Fitting a nanobody to the strands of a leucine–tRNA ligase

How does a protein take hold of a surface made mostly of beta strands? Side chains along a strand point alternately inward and outward, and at this site the exposed ones mixed hydrocarbon with amides and charges of both signs. A binder had to cover the greasy parts without stranding a polar group away from water. The target came from the leucine–tRNA ligase of an Oscillospiraceae bacterium, and may represent a single domain of it. Every structure and every effect on binding here came from computation, and none has been tested by experiment.

The target sequence: MTGKMACQNDWPSFDETKTAAATVEMAVQVGGKLKGTVILPADCDEETVKSAALKVEKVQKAAEGMQIVKTIYIKNRLINLIVKPQ

The starting nanobody, 123 residues long: QVQLQESGGGLVQPGGSLRLSCAASGDLSSDAIVGWYRQAPGHQRELVAVKADADTSAYTESVKGRFTISRDNARKMVYLQMNSLKPEDTAVYYCNALQRGSGPSRGRMYQYWGQGTQVTVSS

The two are predicted to dock like this:
Amino acid sequence: MTGKMACQNDWPSFDETKTAAATVEMAVQVGGKLKGTVILPADCDEETVKSAALKVEKVQKAAEGMQIVKTIYIKNRLINLIVKPQ
Amino acid sequence: QVQLQESGGGLVQPGGSLRLSCAASGDLSSDAIVGWYRQAPGHQRELVAVKADADTSAYTESVKGRFTISRDNARKMVYLQMNSLKPEDTAVYYCNALQRGSGPSRGRMYQYWGQGTQVTVSS
Repeated sequence: MTGKMACQNDWPSFDETKTAAATVEMAVQVGGKLKGTVILPADCDEETVKSAALKVEKVQKAAEGMQIVKTIYIKNRLINLIVKPQ
Repeated sequence: QVQLQESGGGLVQPGGSLRLSCAASGDLSSDAIVGWYRQAPGHQRELVAVKADADTSAYTESVKGRFTISRDNARKMVYLQMNSLKPEDTAVYYCNALQRGSGPSRGRMYQYWGQGTQVTVSS
């Protein structure tokens, strides 16, 4: 079984897959303001996308002195990190 | 590039309904992510609803089952149907669009805001 599967899959995927694993570019917002994008394999779960979003420089700057209280995630399109002062 | 203008706000009793409209002008892409955000006095602006395509929408928990975002691409309109309104829904509601640039700007994402429309839920 070969090919590529959903995000976080370390195993070879199906031989029946003839398409290279897709990557998607997702918007990253903090408090509703666009701070950048992340490029990840398609169909990543929310925690994986949140971890990648927190590595974006503008996100890190926007989150200084803040705690993330909520996340809104649209798979393959958008993650919004809702923050408040610590 | 893109201009957004909201309408349909007003005063309504608890349990009532309103339909917000957002007219887009300019180069709004049919695959743009569109949405509604709100800001109550003393609070930060929060996401209410977003629509990524015909089949994909997300809502903040407090409005699920009561609010519905919809879009008419031919008319360049975005709507928010708000049912079973509660006093805590009182806020200025803002239309929003996120889209990729075109031509030389294709590698960039852009965010556009309307000016907002007031919704007040009070008896």

Numbering runs sequentially along each chain, with no antibody scheme. In the starting model, the binder's CDR1 met target R77 through D31 and I33. CDR2 laid V50, A52 and A58 against target I74, with further contacts to R77 and L78. In the framework, L47 rested on target I72 and N80, and Y37 on Q29 and G32. From CDR3, L98 and Q111 met target L34, Q111 also hydrogen-bonded to Q29, M109 lay on T37, and R100 formed a salt bridge with E25. Each mutant was built from the best design so far, the parent sequence, and compared with it.

We begin in CDR3 with Y110E, which was far superior by the score. The tyrosine had only grazed target L34, and the glutamate made no lasting contact at all, so the contacts did not explain the gain. Trading a little-used aromatic ring for a well-solvated charge may have suited the loop itself. E110 entered the parent sequence.

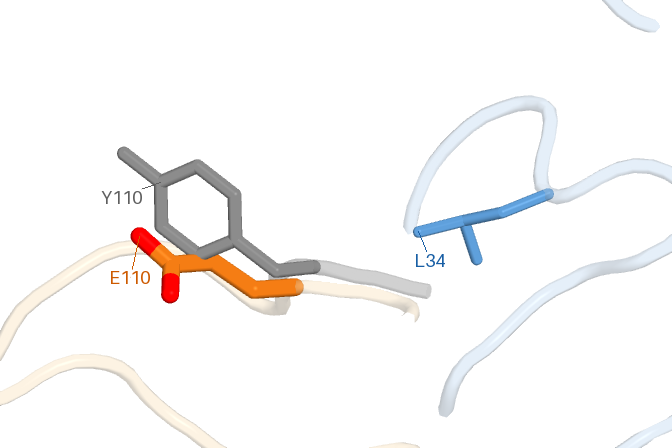
Y110E beside target L34, with the old side chain in gray, the new one in orange and target residues in blue. Each close-up shows one of several predicted models, with close polar atoms joined by dashes; a bond that most other predictions lack is treated as absent in the text.

The CDR2 replacement A58W was predicted to be tolerated, with essentially no change. Alanine had touched target I74, and the indole reached both I72 and I74. Elsewhere, however, binder L47 lost target N80, A52 lost I74, and Q111 exchanged its hydrogen bond to Q29 for bonds to the backbone of G32 and L34. The gains and losses may have cancelled. The parent sequence kept its alanine.

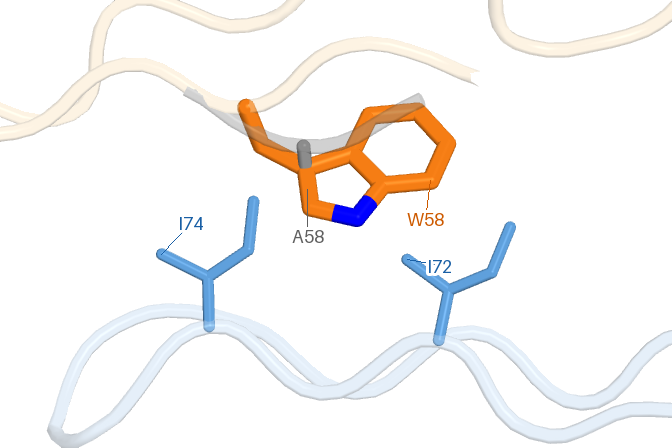
A58W with target I72 and I74.

L98D, in CDR3, was predicted to bind far worse. Leucine had packed against target L34, whereas aspartate hydrogen-bonded to Q29. Binder Q111 gave up its own bond to Q29 for contacts along target G32, K33 and L34, and L47 came away from N80. A carboxylate is costly to strip of water, and a new hydrogen bond probably could not pay for that and for the lost hydrophobic contact. Leucine stayed.

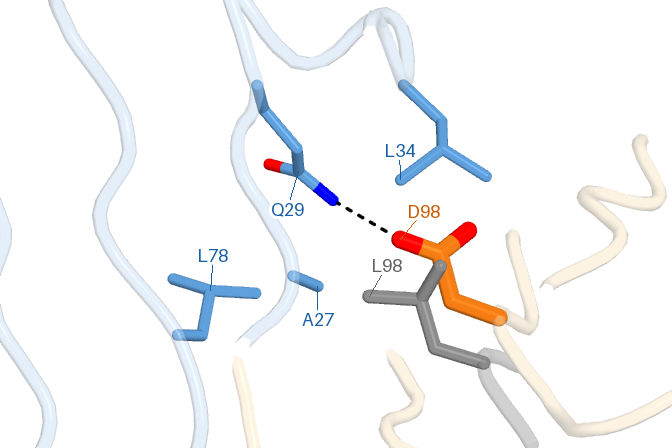
L98D among target A27, Q29, L34 and L78.

With R100L, also in CDR3, the prediction was severely damaging. The arginine, salt-bridged to target E25 in the starting model, only brushed it in this parent sequence. Yet with leucine there, the nanobody could not be placed reliably on the target. A positive charge near E25 may have mattered more than that light contact suggested, and the arginine was retained.

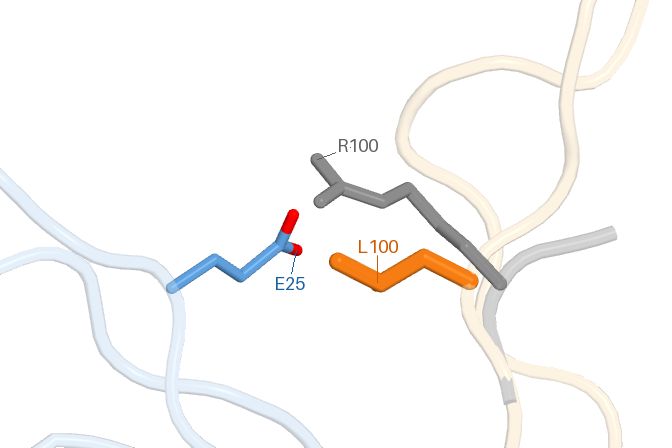
R100L near target E25.

The mutant A58L was inferior by the score and was set aside. Like tryptophan, leucine extended this CDR2 position's contact from target I74 to I72, and again binder L47 lost N80, while Q111 gained a bond to the backbone of G32. Neither larger residue had turned extra hydrophobic contact into an advantage. Why leucine fared worse than the bulkier tryptophan was not evident from the contacts.

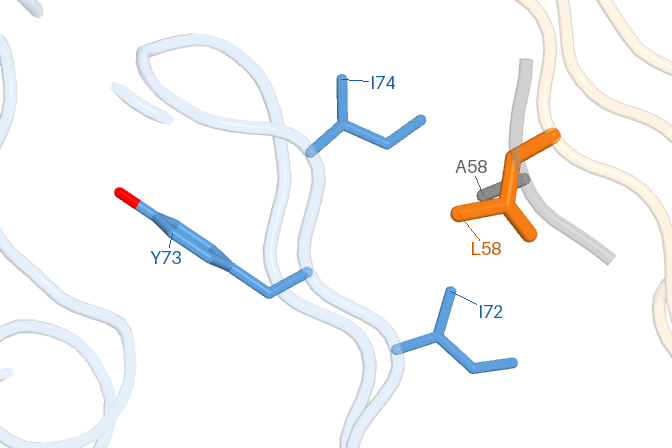
A58L alongside target I72, Y73 and I74.

N96Y, at the base of CDR3, was predicted to be highly damaging. The asparagine had sat just within reach of target Q29, and the mutant gave no dependable model of the complex. A phenol ring may have been too large for a spot near Q29, which binder Y37 and Q111 already engaged. The parent sequence was unchanged.

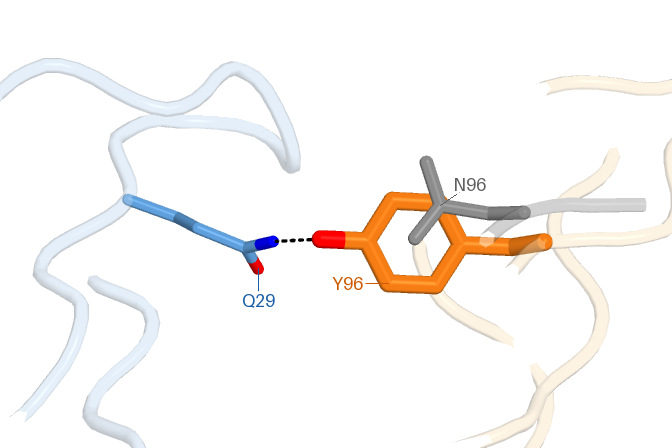
N96Y near target Q29.

In CDR1, S30I was predicted to bind better. Neither serine nor isoleucine held a steady contact with the target, so the interface offered no direct explanation. A beta-branched residue restricts the backbone and might have steadied the loop that carries D31 and I33, though that was only a conjecture. I30 was carried forward.

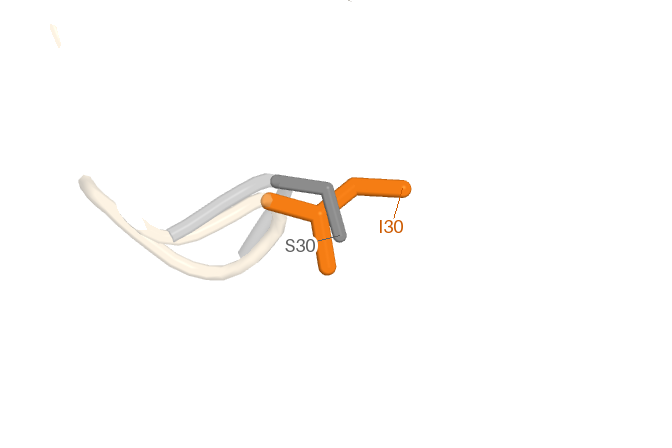
S30I, with no target residue near enough to be drawn.

Next door, D31Q left the score about where it was. Aspartate and glutamine both kept a hydrogen bond to target R77 involving backbone atoms. One might have expected an acid to be valuable near an arginine, but the bond survived without the charge, which suggested that the course of the main chain mattered more here. D31 remained in the parent sequence.

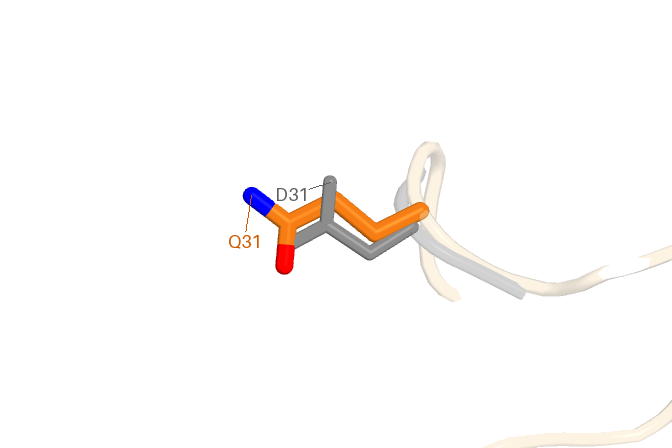
D31Q, shown without target residues because none lies close enough.

A mutant combining L28I in CDR1 with L98I and Q111S in CDR3 was predicted to be advantageous. Position 28 had no stable contact before or after. Position 98 stayed hydrophobic but moved its packing from target L34 to A27. Serine at 111 still lay against L34, without glutamine's hydrogen bond to Q29. Meanwhile binder M109 gained contact with target E25, and V50 lost L78. CDR3 may have settled more comfortably onto the strands, but no single replacement could be given the credit. All three joined the parent sequence.

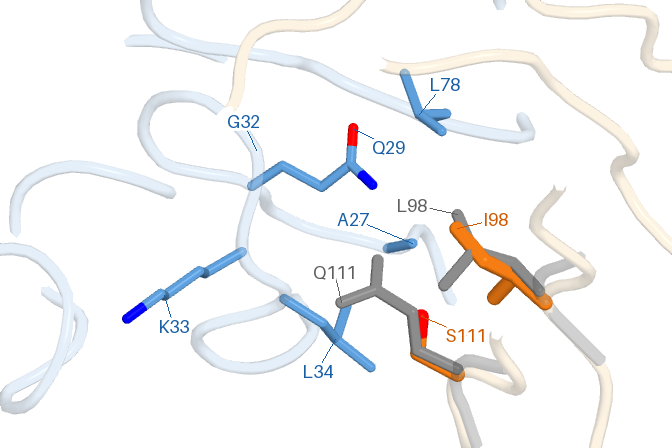
L98I and Q111S with target A27, Q29, G32, K33, L34 and L78.

By the score, the CDR1 mutant I33T was far inferior. Isoleucine had packed against target R77 and L78, and with threonine no convincing binding pose emerged. Threonine keeps the beta branch but is shorter and carries a hydroxyl, so it probably offered too little hydrocarbon to the leucine and to the aliphatic stem of the arginine. It was not adopted.

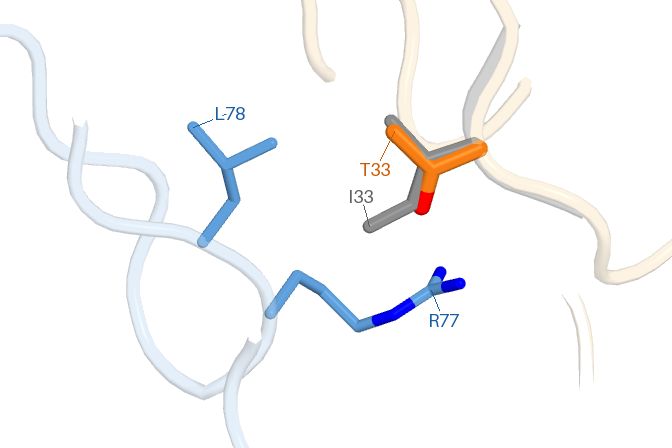
I33T laid onto the parent's pose, with target R77 and L78.

I33S, at the same position, was predicted to bind much worse. Serine has still less to offer the surface of R77 and L78, and the placement of the nanobody was again uncertain. Both small polar residues thus pointed to a need for nonpolar bulk, and isoleucine stayed.

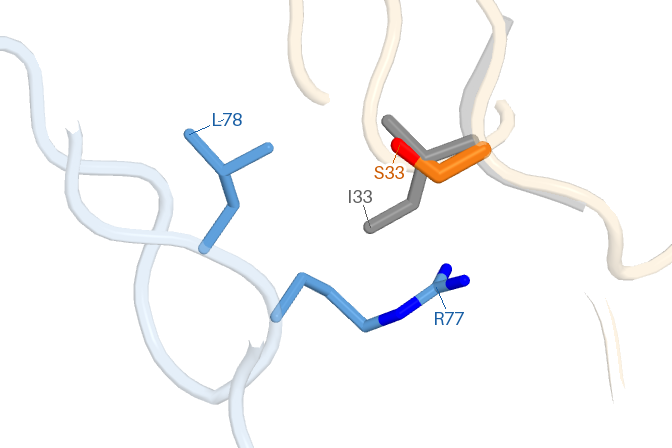
I33S superimposed on the parent's pose, beside target R77 and L78.

For A52R in CDR2, the predicted damage was large. Alanine had nestled against target I74 and R77, with a backbone hydrogen bond to R77, and the mutant yielded no trustworthy pose. Arginine would have brought a long side chain into a close fit and a positive charge next to another one. Crowding, repulsion or both could have been responsible. The parent sequence kept A52.

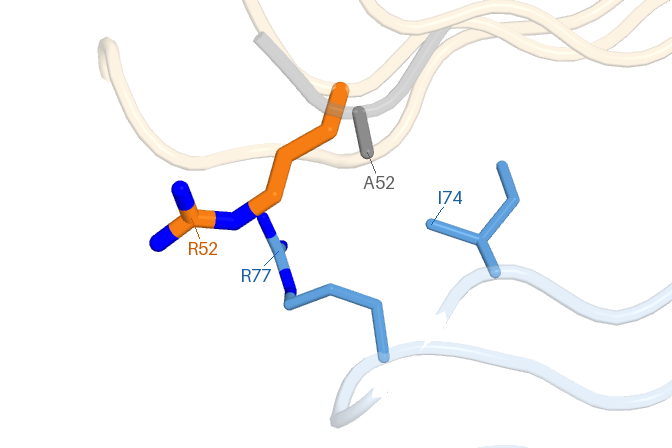
A52R modeled on the parent's pose, with target I74 and R77.

Y59V, further along CDR2, was predicted to bind worse. The tyrosine had made only glancing contact with target I72, and valine made none that persisted. So small a loss hardly explained the result, and the ring may also have supported the nanobody's own structure. Tyrosine was kept.

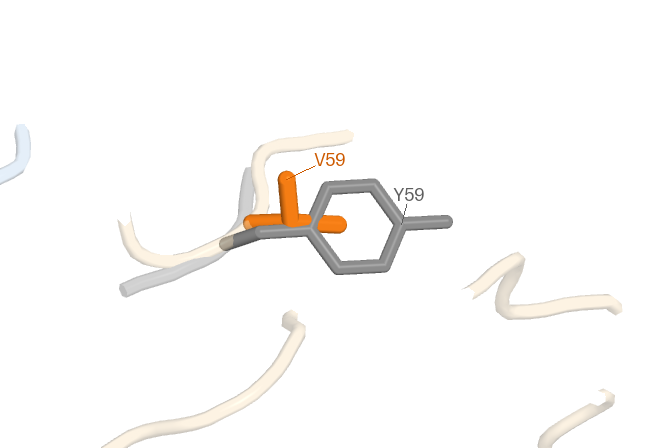
Y59V, with no target residue within drawing range.

Together, Y59W in CDR2 and I98F and S111N in CDR3 proved far inferior by the score. In the parent sequence, these positions had respectively skimmed target I72, packed on A27 and packed on L34. The mutant had no reliable pose from which to read new contacts. Each replacement added bulk, so crowding was plausible, but the blame could not be assigned to any one of them. None was retained.

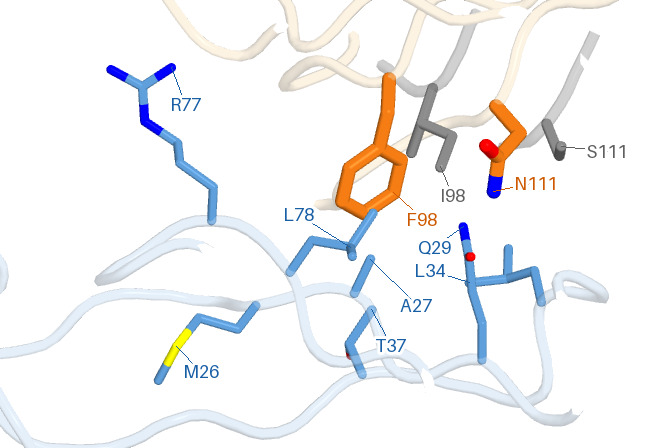
I98F and S111N amid target residues including A27, Q29, L34 and L78.

R100N was predicted to be strongly damaging. In this parent sequence the CDR3 arginine formed a salt bridge with target E25, and with asparagine the complex could not be modeled with confidence. A polar amide had served no better than leucine. Both lack arginine's charge and reach, which was the likeliest common cause, and R100 stayed.

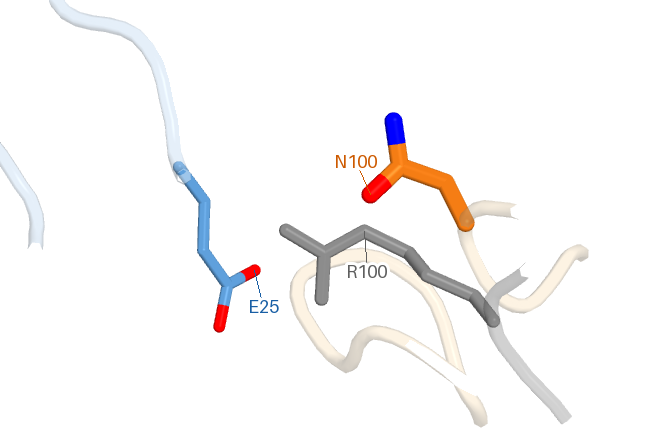
R100N near target E25.

The combination of I33E in CDR1 with R100K and M109K in CDR3 was predicted to bind far worse. The original residues had supplied packing on target R77 and L78, the salt bridge to E25, and packing on E25 and T37, respectively. No credible pose remained. Charging two nonpolar contact residues may have been too costly, even with opposite charges nearby on the target. Whether lysine alone could stand in for R100 was left open, and the parent sequence stood.

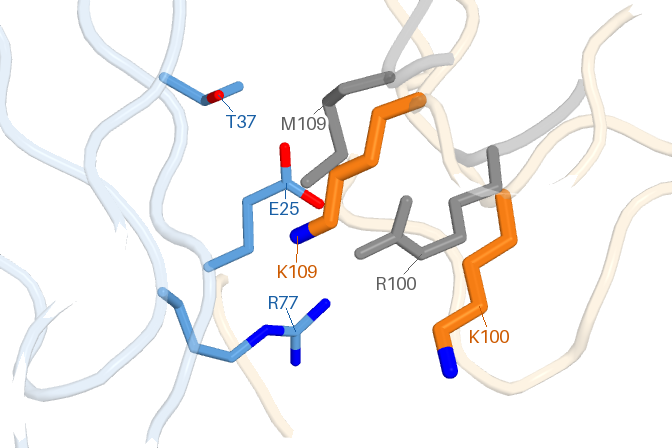
R100K and M109K laid onto the parent's pose, with target E25, T37 and R77.

The best design overall therefore carried L28I, S30I, L98I, Y110E and Q111S. It was far superior to the start by the score, and its interface was predicted with confidence.

The final sequence: QVQLQESGGGLVQPGGSLRLSCAASGDISIDAIVGWYRQAPGHQRELVAVKADADTSAYTESVKGRFTISRDNARKMVYLQMNSLKPEDTAVYYCNAIQRGSGPSRGRMESYWGQGTQVTVSS

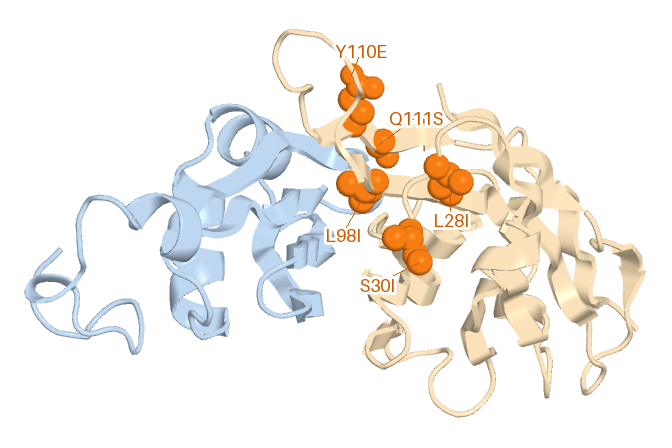
The whole final complex, with the target in pale blue, the binder in pale orange and the side chains that differ from the start as orange spheres.

So what did this target want from a binder? The predictions favored nonpolar side chains of modest size against its strands: binder I33 on target R77 and L78, a small A52 against I74 and R77, and an aliphatic residue at 98 near A27 or L34. Alanine sufficed at 58, while asparagine at 96 and tyrosine at 59 were preferred to the single replacements tried. Among charged contacts, the clearest preference was for arginine at 100, facing target E25.

Other contacts completed the final model without being tested singly. Binder V50 lay on target I74, M109 on E25 and T37, and S111 on L34. The framework contributed Y37 at Q29 and G32, a main-chain hydrogen bond from R45 to G32, L47 on I72 and N80, and a salt bridge from E61 to K70. Away from steady contact, the predictions favored glutamate at 110 and isoleucine at 30. They argued against small polar residues at 33, an acid at 98, bulky replacements at 52 or 96, and loss of the long, positive side chain at 100.